Antibody mutations at the surface of a heavy-metal-associated domain

The target was a bacterial heavy-metal-associated domain-containing protein.

Target sequence (residues written without a prefix): MDTTILVVEQLRDRPTADRLRRLLDGEPGVAGVVALEERGEIYVKHNPARTPYTRLLARLEGEGFRARVKL

Starting antibody Fv (heavy chain H: and light chain L:, each numbered sequentially): VH: EVQLVESGGGLVKPGGSLKLSCAASGFTFSDYDMSWVRQSPEKRLEWVAEVYSDGSRKYYPDTLTGRFTISRDNAKNTLYLEMTSLRSEDTAMYYCASDNGRHRYWGQGTLVTVSA VL: DIVMTQSPSSLAVSVGEKVTMSCRSSQSLSNNELMDQMIAWFQQKPGQSPKMLIYWLSKRASGVPDRFTGSGSGTDFTLTISSVQAEDLAVYYCKQGYKTPTFGGGTKLEIK

Computed backbone of the complex, before any changes:
Amino acid sequence: MDTTILVVEQLRDRPTADRLRRLLDGEPGVAGVVALEERGEIYVKHNPARTPYTRLLARLEGEGFRARVKL
Amino acid sequence: EVQLVESGGGLVKPGGSLKLSCAASGFTFSDYDMSWVRQSPEKRLEWVAEVYSDGSRKYYPDTLTGRFTISRDNAKNTLYLEMTSLRSEDTAMYYCASDNGRHRYWGQGTLVTVSA
Amino acid sequence: DIVMTQSPSSLAVSVGEKVTMSCRSSQSLSNNELMDQMIAWFQQKPGQSPKMLIYWLSKRASGVPDRFTGSGSGTDFTLTISSVQAEDLAVYYCKQGYKTPTFGGGTKLEIK
């Protein structure tokens, strides 16, 4: 299990945070998600062999979000 | 070699202003979120400000909001902290740090002394 | 803000001894395991700036010897040095990184 921090440009309010959490909770290999609208950040616990962070980024892009991994 | 070099510290009277700079080298500055962290004479560490890698978001503790402004110039690989309405409790060593939630790289610090 | 309280404030040990120091948060960082993983530890040697030792509760930063171990849960977190070396003379700080990051007051380690 890895923990990845995703920064999402459009994450600025609670409705968006709830939507992003639901999107990523639905991905196979995701074990936990915390979305922080006050920081524009999502913390994701995931199995990288099943769902690498590049797949998480692709899922967000497919829904119109601009995202990056926090290095 | 990663290097963060702070400057602009000095002695200032209460109510005064200072602008600190941090020159970055040895890494792709525009990939990193950046922070200022200060250390009091009593050795207490306190996070002061953060700015995202593209400058789009800036964060401060509530106690410093309105007095301190973080900014960055990615073309010059430089981070800034503008401080206004300075008080004696702002006396500290001010460190520039990378802030991807981990504060991995730190500069040497620049000393700010606020005294009548 | 979450207050981080470190103990002891200082201690002195001989080379080769095991050291354990604690960091306690004013609130549980966990209604989910992820928040406990926001704990980091920093080492500050005399005359130097702080340097990261441990992040994500228990992960060692690059170049940090395996004698340094981070652990804990809930409100109670520990840094352990399994066999102290002379170069470990420093102040050690914990930090929680949830929302507004806050640091503990530090534990000063001295070598006899």
């Amino acid at each position: 299990m890895d923990t990845t921090i995703l920064v999402v440009e459009q994450l600025r309010d609670r409705p968006t945070a709830d939507r992003l959490r639901r999107l990523l909770d639905g991905e196979p290999g995701v074990a936990g998600v915390v979305a922080l609208e006050e920081r524009g950040e999502i913390y994701v616990k995931h199995n990288p062999a099943r769902t690498p962070y590049t797949r998480l980024l692709a899922r967000l892009e497919g829904e119109g979000f601009r995202a990056r991994v926090k290095l | 070699e990663v290097q963060l070099v702070e400057s602009g510290g000095g002695l200032v009277k209460p109510g005064g202003s200072l602008k600190l700079s941090c020159a970055a080298s040895g890494f792709t500055f525009s990939d990193y979120d950046m922070s200022w962290v200060r250390q009091s004479p009593e050795k207490r560490l306190e996070w002061v400000a953060e700015v995202y890698s593209d400058g789009s978001r800036k964060y401060y503790p509530d106690t410093l909001t309105g007095r301190f402004t973080i900014s960055r110039d990615n073309a010059k690989n430089t981070l800034y902290l503008e401080m206004t309405s300075l008080r004696s409790e702002d006396t500290a060593m001010y460190y520039c740090a990378s802030d991807n939630g981990r504060h991995r790289y730190w500069g040497q610090g620049t000393l700010v002394t606020v005294s009548a | 803000d979450i207050v981080m309280t470190q103990s002891p404030s200082s201690l002195a040990v001989s080379v080769g001894e095991k050291v354990t120091m604690s960091c306690r948060s004013s609130q549980s960082l966990s209604n989910n395991e992820l928040m406990d993983q926001m704990i980091a530890w920093f080492q500050q040697k005399p005359g130097q700036s702080p340097k990261m030792l441990i992040y994500w509760l228990s992960k060692r930063a690059s170049g940090v010897p395996d004698r340094f171990t981070g652990s804990g849960s809930g409100t109670d977190f520990t840094l352990t040095i399994s066999s102290v070396q002379a170069e470990d003379l420093a102040v050690y700080y914990c930090k929680q990184g949830y929302k507004t990051p806050t640091f503990g007051g530090g534990t000063k380690l001295e070598i006899k």

All structures and effects described here are predictions from a model, and none has been checked by experiment.

Trial 1 combined H:S56P, L:N32T and L:Y98L, and predicted binding was weaker than for the starting design, which remained the parent. Only L:Y98 had made a steady contact, resting against L36 from CDR-L3. Leucine offers less surface than tyrosine, and proline could have strained CDR-H2, but the variant could not be placed reliably on the target, leaving the cause open.

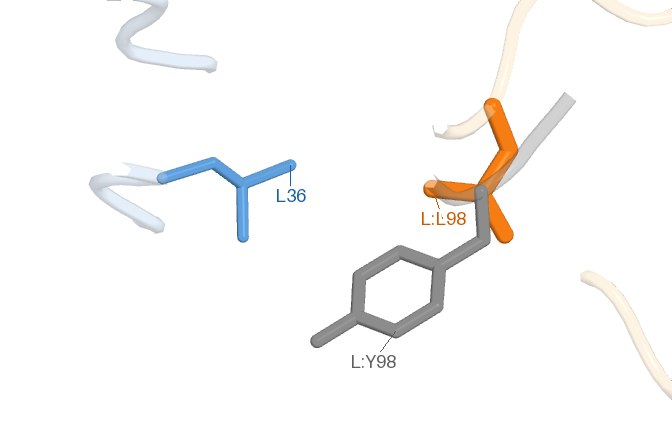
L:Y98L beside target L36, with the old side chain in gray, the new one in orange and the target in blue. Here and below, any dashes link polar atoms that lie close in one sampled model; the text goes by what most predictions agree on, which may be fewer bonds.

With H:R57H, H:D99Y and L:M35F, trial 2 came out behind in the prediction. In CDR-H2, H:R57 had hydrogen-bonded to the backbone of E9 and L11, a reach that the shorter histidine might not match. L:M35 had lain against V34, while H:D99 only grazed K70. The new binding mode was too uncertain to separate these effects.

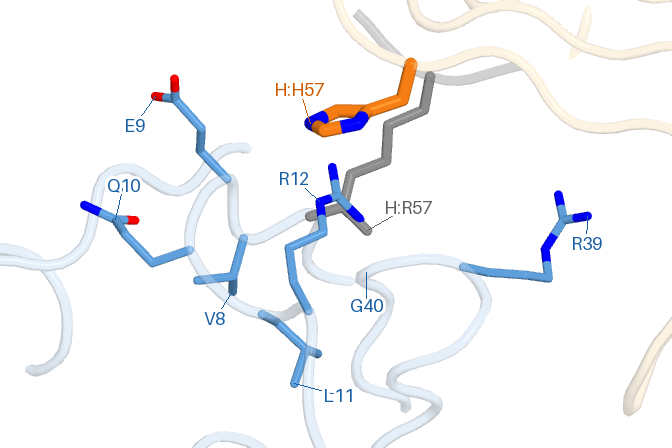
H:R57H with the target segment V8 to R12, along with R39 and G40.

Trial 3 made H:D99S alone, and predicted binding was essentially unchanged. Serine, like aspartate, only brushed K70, suggesting that the negative charge at this CDR-H3 position contributed little. Elsewhere, L:Q37 lost its hydrogen bond to T3. The parent was retained.

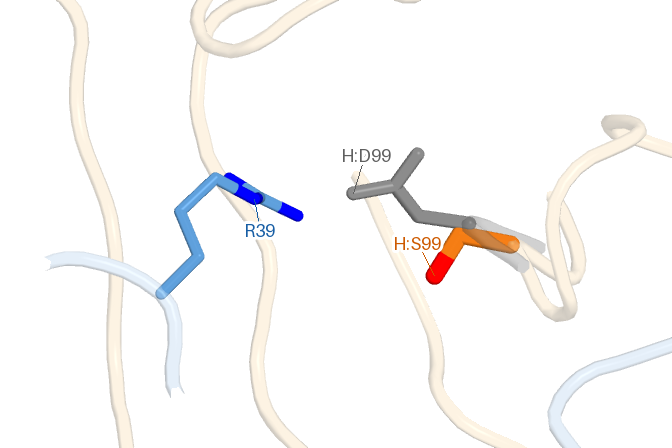
H:D99S near target R39.

Predicted affinity decreased sharply in trial 4, which introduced H:D31W, H:Y59E and L:G97V. H:Y59 had leaned on R39 and hydrogen-bonded to its backbone, and glutamate, despite its complementary charge, has no ring to offer. The other mutations added bulk where the parent just skimmed L71 and Y43. No dependable pose emerged to show which mattered.

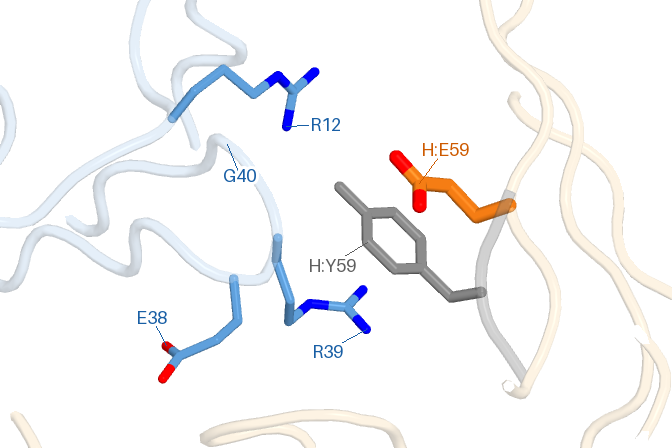
H:Y59E with target R12, E38, R39 and G40.

Trial 5 tested H:R57V, H:Y59Q and H:D99N, and predicted binding was much weaker. Valine cannot make the arginine's side-chain hydrogen bonds to the target backbone, and glutamine lacks the ring that had covered R39. Disturbing both CDR-H2 contacts was a plausible cause, although the complex was too uncertain to confirm it.

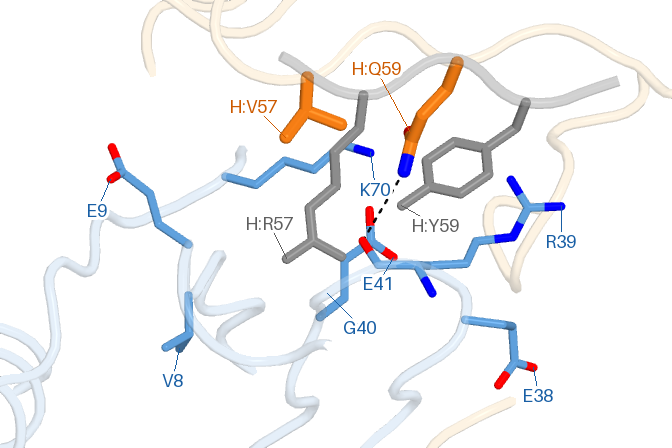
H:R57V and H:Y59Q with target V8, E9, E38 to E41 and K70.

H:S53N, in trial 6, left predicted affinity about the same. Either side chain made only glancing contact with R68, so the larger amide found no new partner. The L:E33 salt bridge to K45 and the L:Q37 bond to T3 disappeared without evident cost. The mutation was not kept.

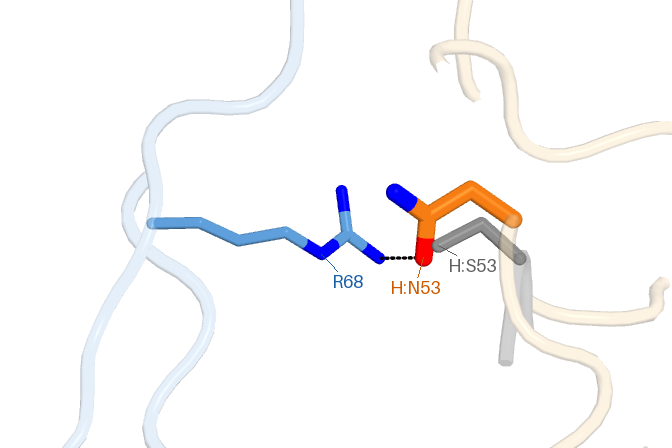
H:S53N next to target R68.

Trial 7 brought together H:D99T, L:Q37A and L:M38R, and predicted binding was improved. In CDR-L1, the methionine had simply touched Y43. Arginine lay against both I5 and Y43, hydrogen-bonded to Y43 and formed a salt bridge with E41, though it also approached the positive R39. Its long stem and charged tip appeared to suit this partly greasy, partly acidic strand surface. L:A37 gave up the bond to T3, H:T99 had no steady contact, and H:E50 was no longer close to the like-charged E41. The gain belonged to the set, and all three mutations passed into the new parent.

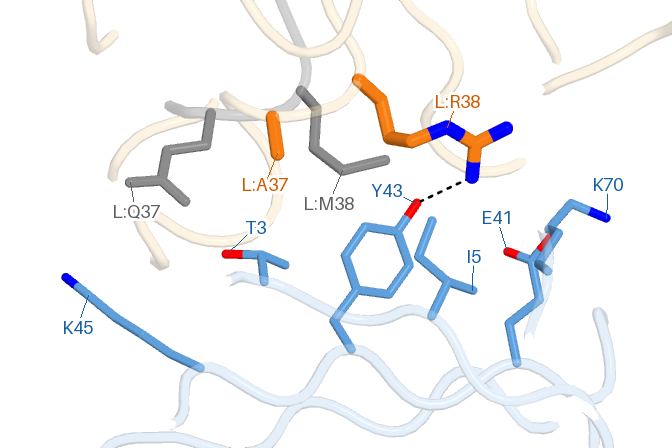
L:M38R and L:Q37A with target T3, I5, E41, Y43, K45 and K70.

The single mutation H:Y52T put trial 8 far behind the parent in the prediction. This CDR-H2 tyrosine had rested on V7 and hydrogen-bonded to E41 and the R39 backbone. Threonine lost all of this and merely grazed R68, while H:E50 again neared E41. Both residues carry a hydroxyl, so the site probably needed the ring to cover V7 and hold that hydroxyl far enough out.

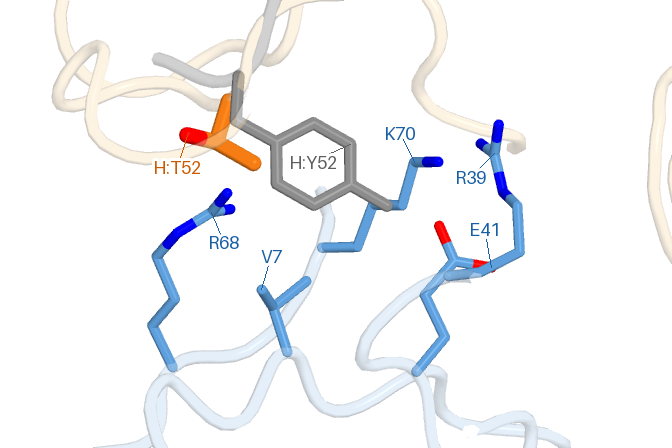
H:Y52T among target V7, R39, E41, R68 and K70.

In trial 9, H:D33K, L:L34M and L:M35I greatly reduced predicted binding. H:D33, in CDR-H1, had formed salt bridges with R68 and K70, which a lysine would be expected to repel. The light-chain mutations stayed hydrophobic but reshaped side chains that had fitted around V34 and Y43. Charge reversal was a reasonable suspect, but it was not isolated and the model did not settle on a pose.

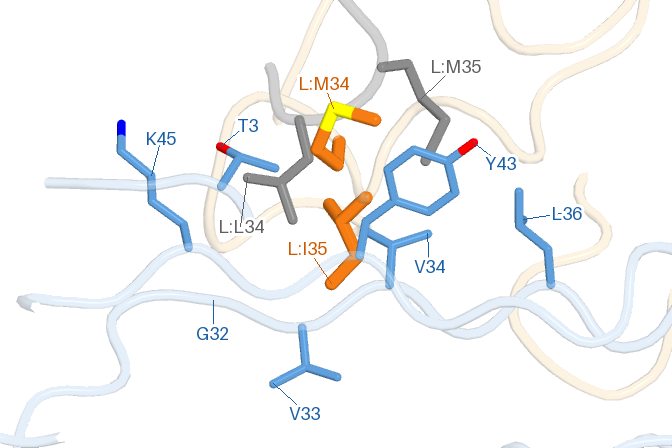
L:L34M and L:M35I with target T3, G32 to V34, L36, Y43 and K45.

Trial 10 carried L:R38Y, L:G97V and L:K99L, and predicted affinity decreased steeply. Tyrosine still touched Y43 but lost the arginine's hydrogen bond to it, the I5 contact and the E41 salt bridge. Leucine in place of L:K99 lost the salt bridge to E38 and the backbone bond to R39, while L:V97, like the glycine, hardly met Y43. Removing positive partners from this acidic stretch probably contributed.

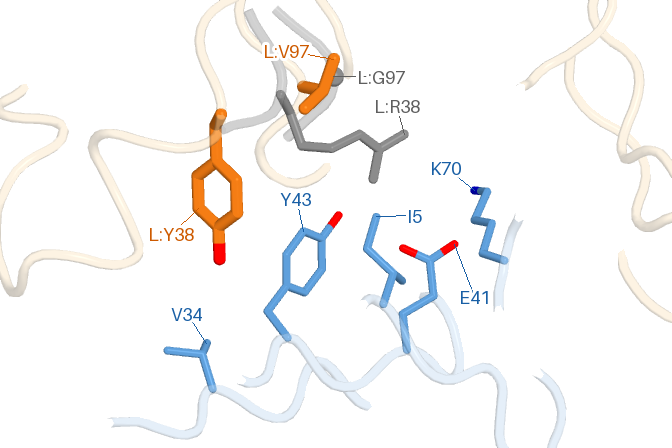
L:R38Y and L:G97V with target I5, V34, E41, Y43 and K70.

Trial 11 made L:R38G by itself, and predicted binding was weaker. The contacts with I5, E41 and Y43 vanished, and a new touch between L:A37 and T3 did not compensate. This supported a real contribution from the arginine, although glycine may also have loosened the loop.

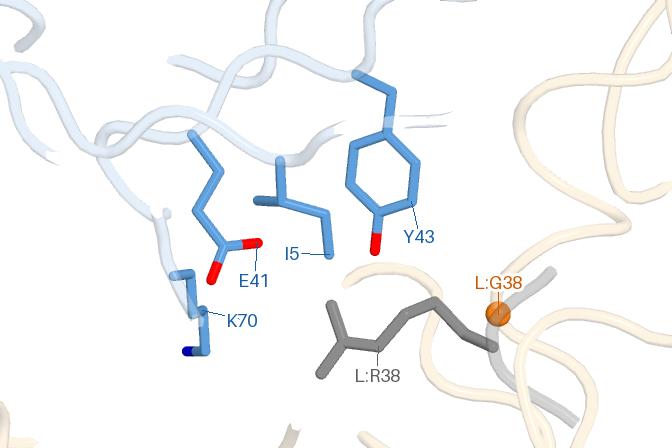
L:R38G with target I5, E41, Y43 and K70.

H:R102L, H:R104Y and L:D36K made up trial 12, which came out ahead in the prediction. Neither CDR-H3 arginine had a steady contact in the parent. Now H:L102 settled against Y53 and V69, and H:Y104 against L71, suggesting that this hydrophobic patch preferred nonpolar surface to charge. L:K36, like the aspartate before it, made no lasting contact. Elsewhere, H:S53 and H:S56 gained hydrogen bonds to R68 and R12, while H:D33 lost its salt bridge to K70. Individual contributions were not resolved, and all three mutations were carried forward.

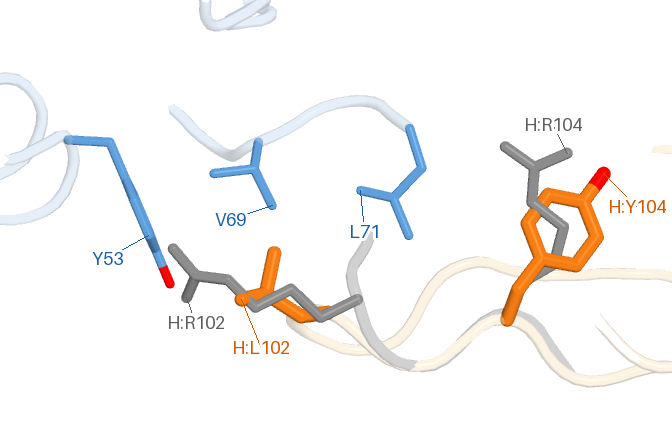
H:R102L and H:R104Y with target Y53, V69 and L71, the old binder laid onto the new pose.

Predicted binding was reduced by H:G101N in trial 13. The glycine had only skimmed V69 and L71, whereas the asparagine made a main-chain hydrogen bond with V69, and H:D33 regained K70. However, H:T99 lost contact with L71, L:R38 with K70, and L:K99 with the R39 backbone. Adding a side chain to CDR-H3 here may have displaced more than it gained.

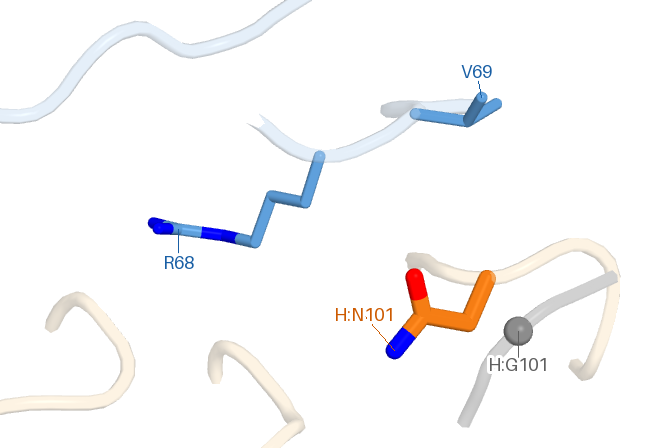
H:G101N beside target R68 and V69.

Trial 14 introduced H:D33E, H:Y52K and H:S56K, and predicted binding was far weaker. H:E33 lost the salt bridge to R68 and sat near the like-charged E41, so keeping the charge did not keep the interaction. H:K52 retained the bond to the R39 backbone and paired with E41, but it left V7 and brought positive charge close to R39 and K70. H:K56 lost the serine's bond to R12. The loss of V7 echoed trial 8, though any of the three mutations could have contributed.

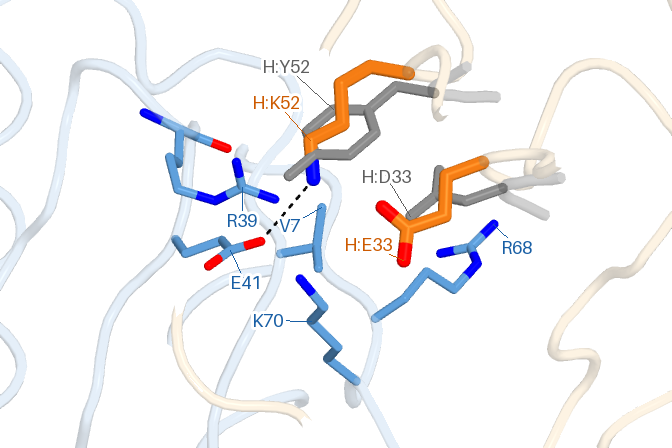
H:Y52K and H:D33E with target V7, R39, E41, R68 and K70.

With H:N100Q in trial 15, predicted affinity increased, and the variant became the parent. Neither amide touched the target steadily. H:R57 gained contact with R39 and a hydrogen bond to the E38 backbone, but lost its bond to E9, while H:S53 let go of R68 and H:L102 of V69. These exchanges did not clearly explain the gain, which may have come indirectly through the shape of CDR-H3.

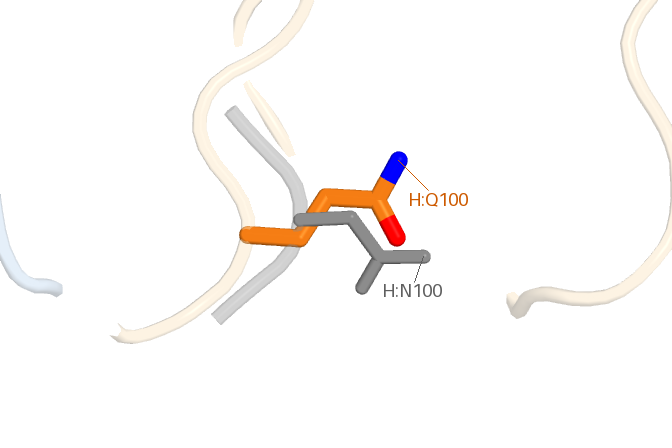
H:N100Q, with no target residue near enough to be drawn.

Trial 16 combined H:S53A, L:L34G and L:R38P and fell far behind in the prediction. In this parent, H:S53 had hydrogen-bonded to E9 and R66, L:L34 had nestled among T3, V34, Y43 and K45, and L:R38 had lain along I5, Y43 and K70. Each mutation removed a contacting group, and glycine and proline could also have distorted CDR-L1. The resulting complex could not be modelled with confidence.

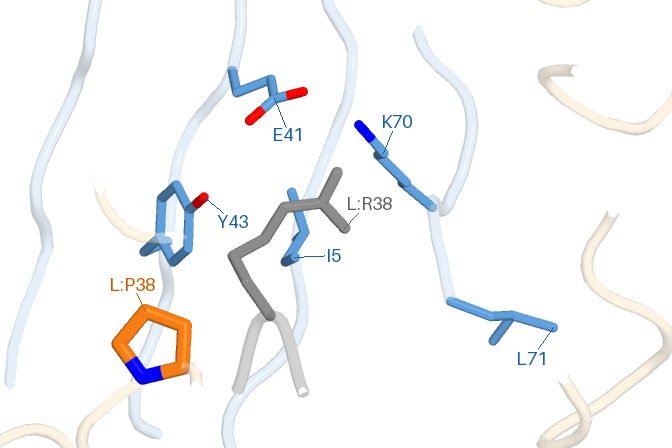
L:R38P with target I5, E41, Y43, K70 and L71.

For H:Y59W, L:W56F and L:K59I, in trial 17, predicted binding was strongly reduced. In CDR-L2, L:W56 had covered T4, I5, V69 and L71 and hydrogen-bonded to the K70 backbone, while L:K59 had formed a salt bridge with D2. Phenylalanine lacks the indole NH, isoleucine lacks the charge, and tryptophan might not fit where H:Y59 met E38 and R39. Without a trustworthy pose, these explanations remained tentative.

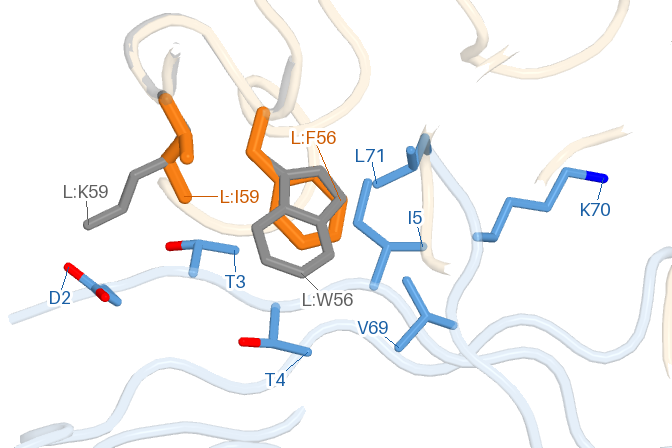
L:W56F and L:K59I with target D2 to I5 and V69 to L71, the variant laid onto the earlier design's pose.

Trial 18 made L:W56I alone, and predicted affinity decreased greatly. Isoleucine kept none of the tryptophan's contacts. The heavy chain also shifted, gaining salt bridges to K70 and R39 but losing contacts with R66 and R68. Hydrophobicity alone was evidently insufficient, and the broad indole probably helped to anchor the whole pose.

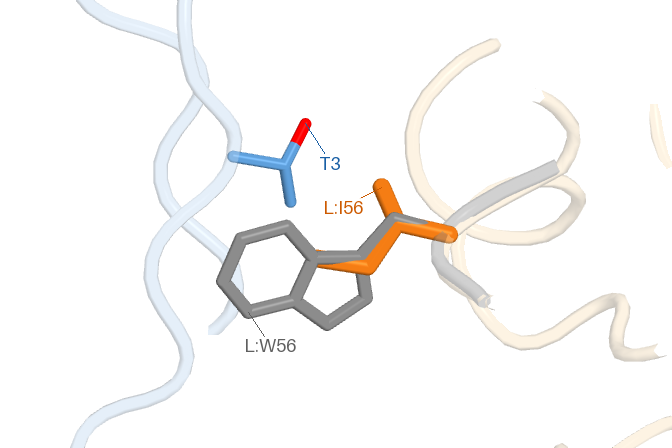
L:W56I near target T3, the old binder laid onto the new pose.

The best design overall came from trial 15 and carried H:D99T, H:N100Q, H:R102L, H:R104Y, L:D36K, L:Q37A and L:M38R. Its predicted binding was far stronger than that of the starting design, and its interface was modelled with confidence.

Final sequence: VH: EVQLVESGGGLVKPGGSLKLSCAASGFTFSDYDMSWVRQSPEKRLEWVAEVYSDGSRKYYPDTLTGRFTISRDNAKNTLYLEMTSLRSEDTAMYYCASTQGLHYYWGQGTLVTVSA VL: DIVMTQSPSSLAVSVGEKVTMSCRSSQSLSNNELMKARIAWFQQKPGQSPKMLIYWLSKRASGVPDRFTGSGSGTDFTLTISSVQAEDLAVYYCKQGYKTPTFGGGTKLEIK

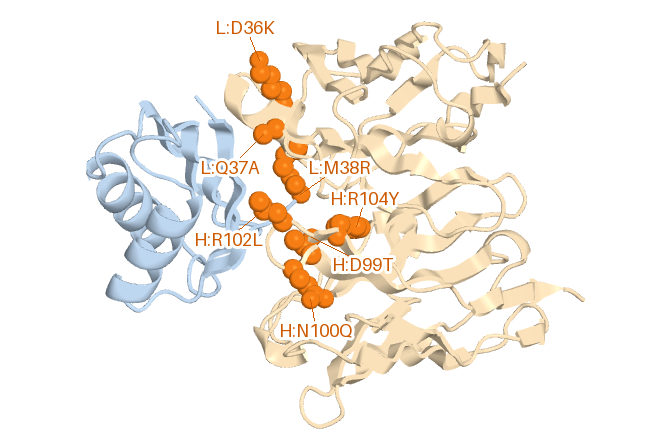
The whole final complex, with the target in pale blue, the binder in pale orange and the side chains that differ from the start as orange spheres.

For this target, the predictions favored large aromatic side chains that could also hydrogen-bond: tyrosine at H:52 against V7 and R39, and tryptophan at L:56 against I5, V69 and L71. They also favored arginine at L:38, lying along I5 and Y43, although its salt bridge with E41 was absent from the final model. Single mutations supported these choices, as well as glycine at H:101 and, for unclear reasons, glutamine at H:100.

Evidence from combined mutations was less direct. It favored aspartate at H:33 facing R68, H:R57 and H:Y59 along the E38 and R39 loop, hydrophobic residues at L:34 and L:35 over V34 and Y43, leucine at H:102 against Y53, and lysine at L:59 opposite D2. The predictions argued against shrinking the aromatic anchors, stripping contacting side chains from CDR-L1, and placing lysine at H:33 or H:52 beside the target's basic R39, R68 and K70.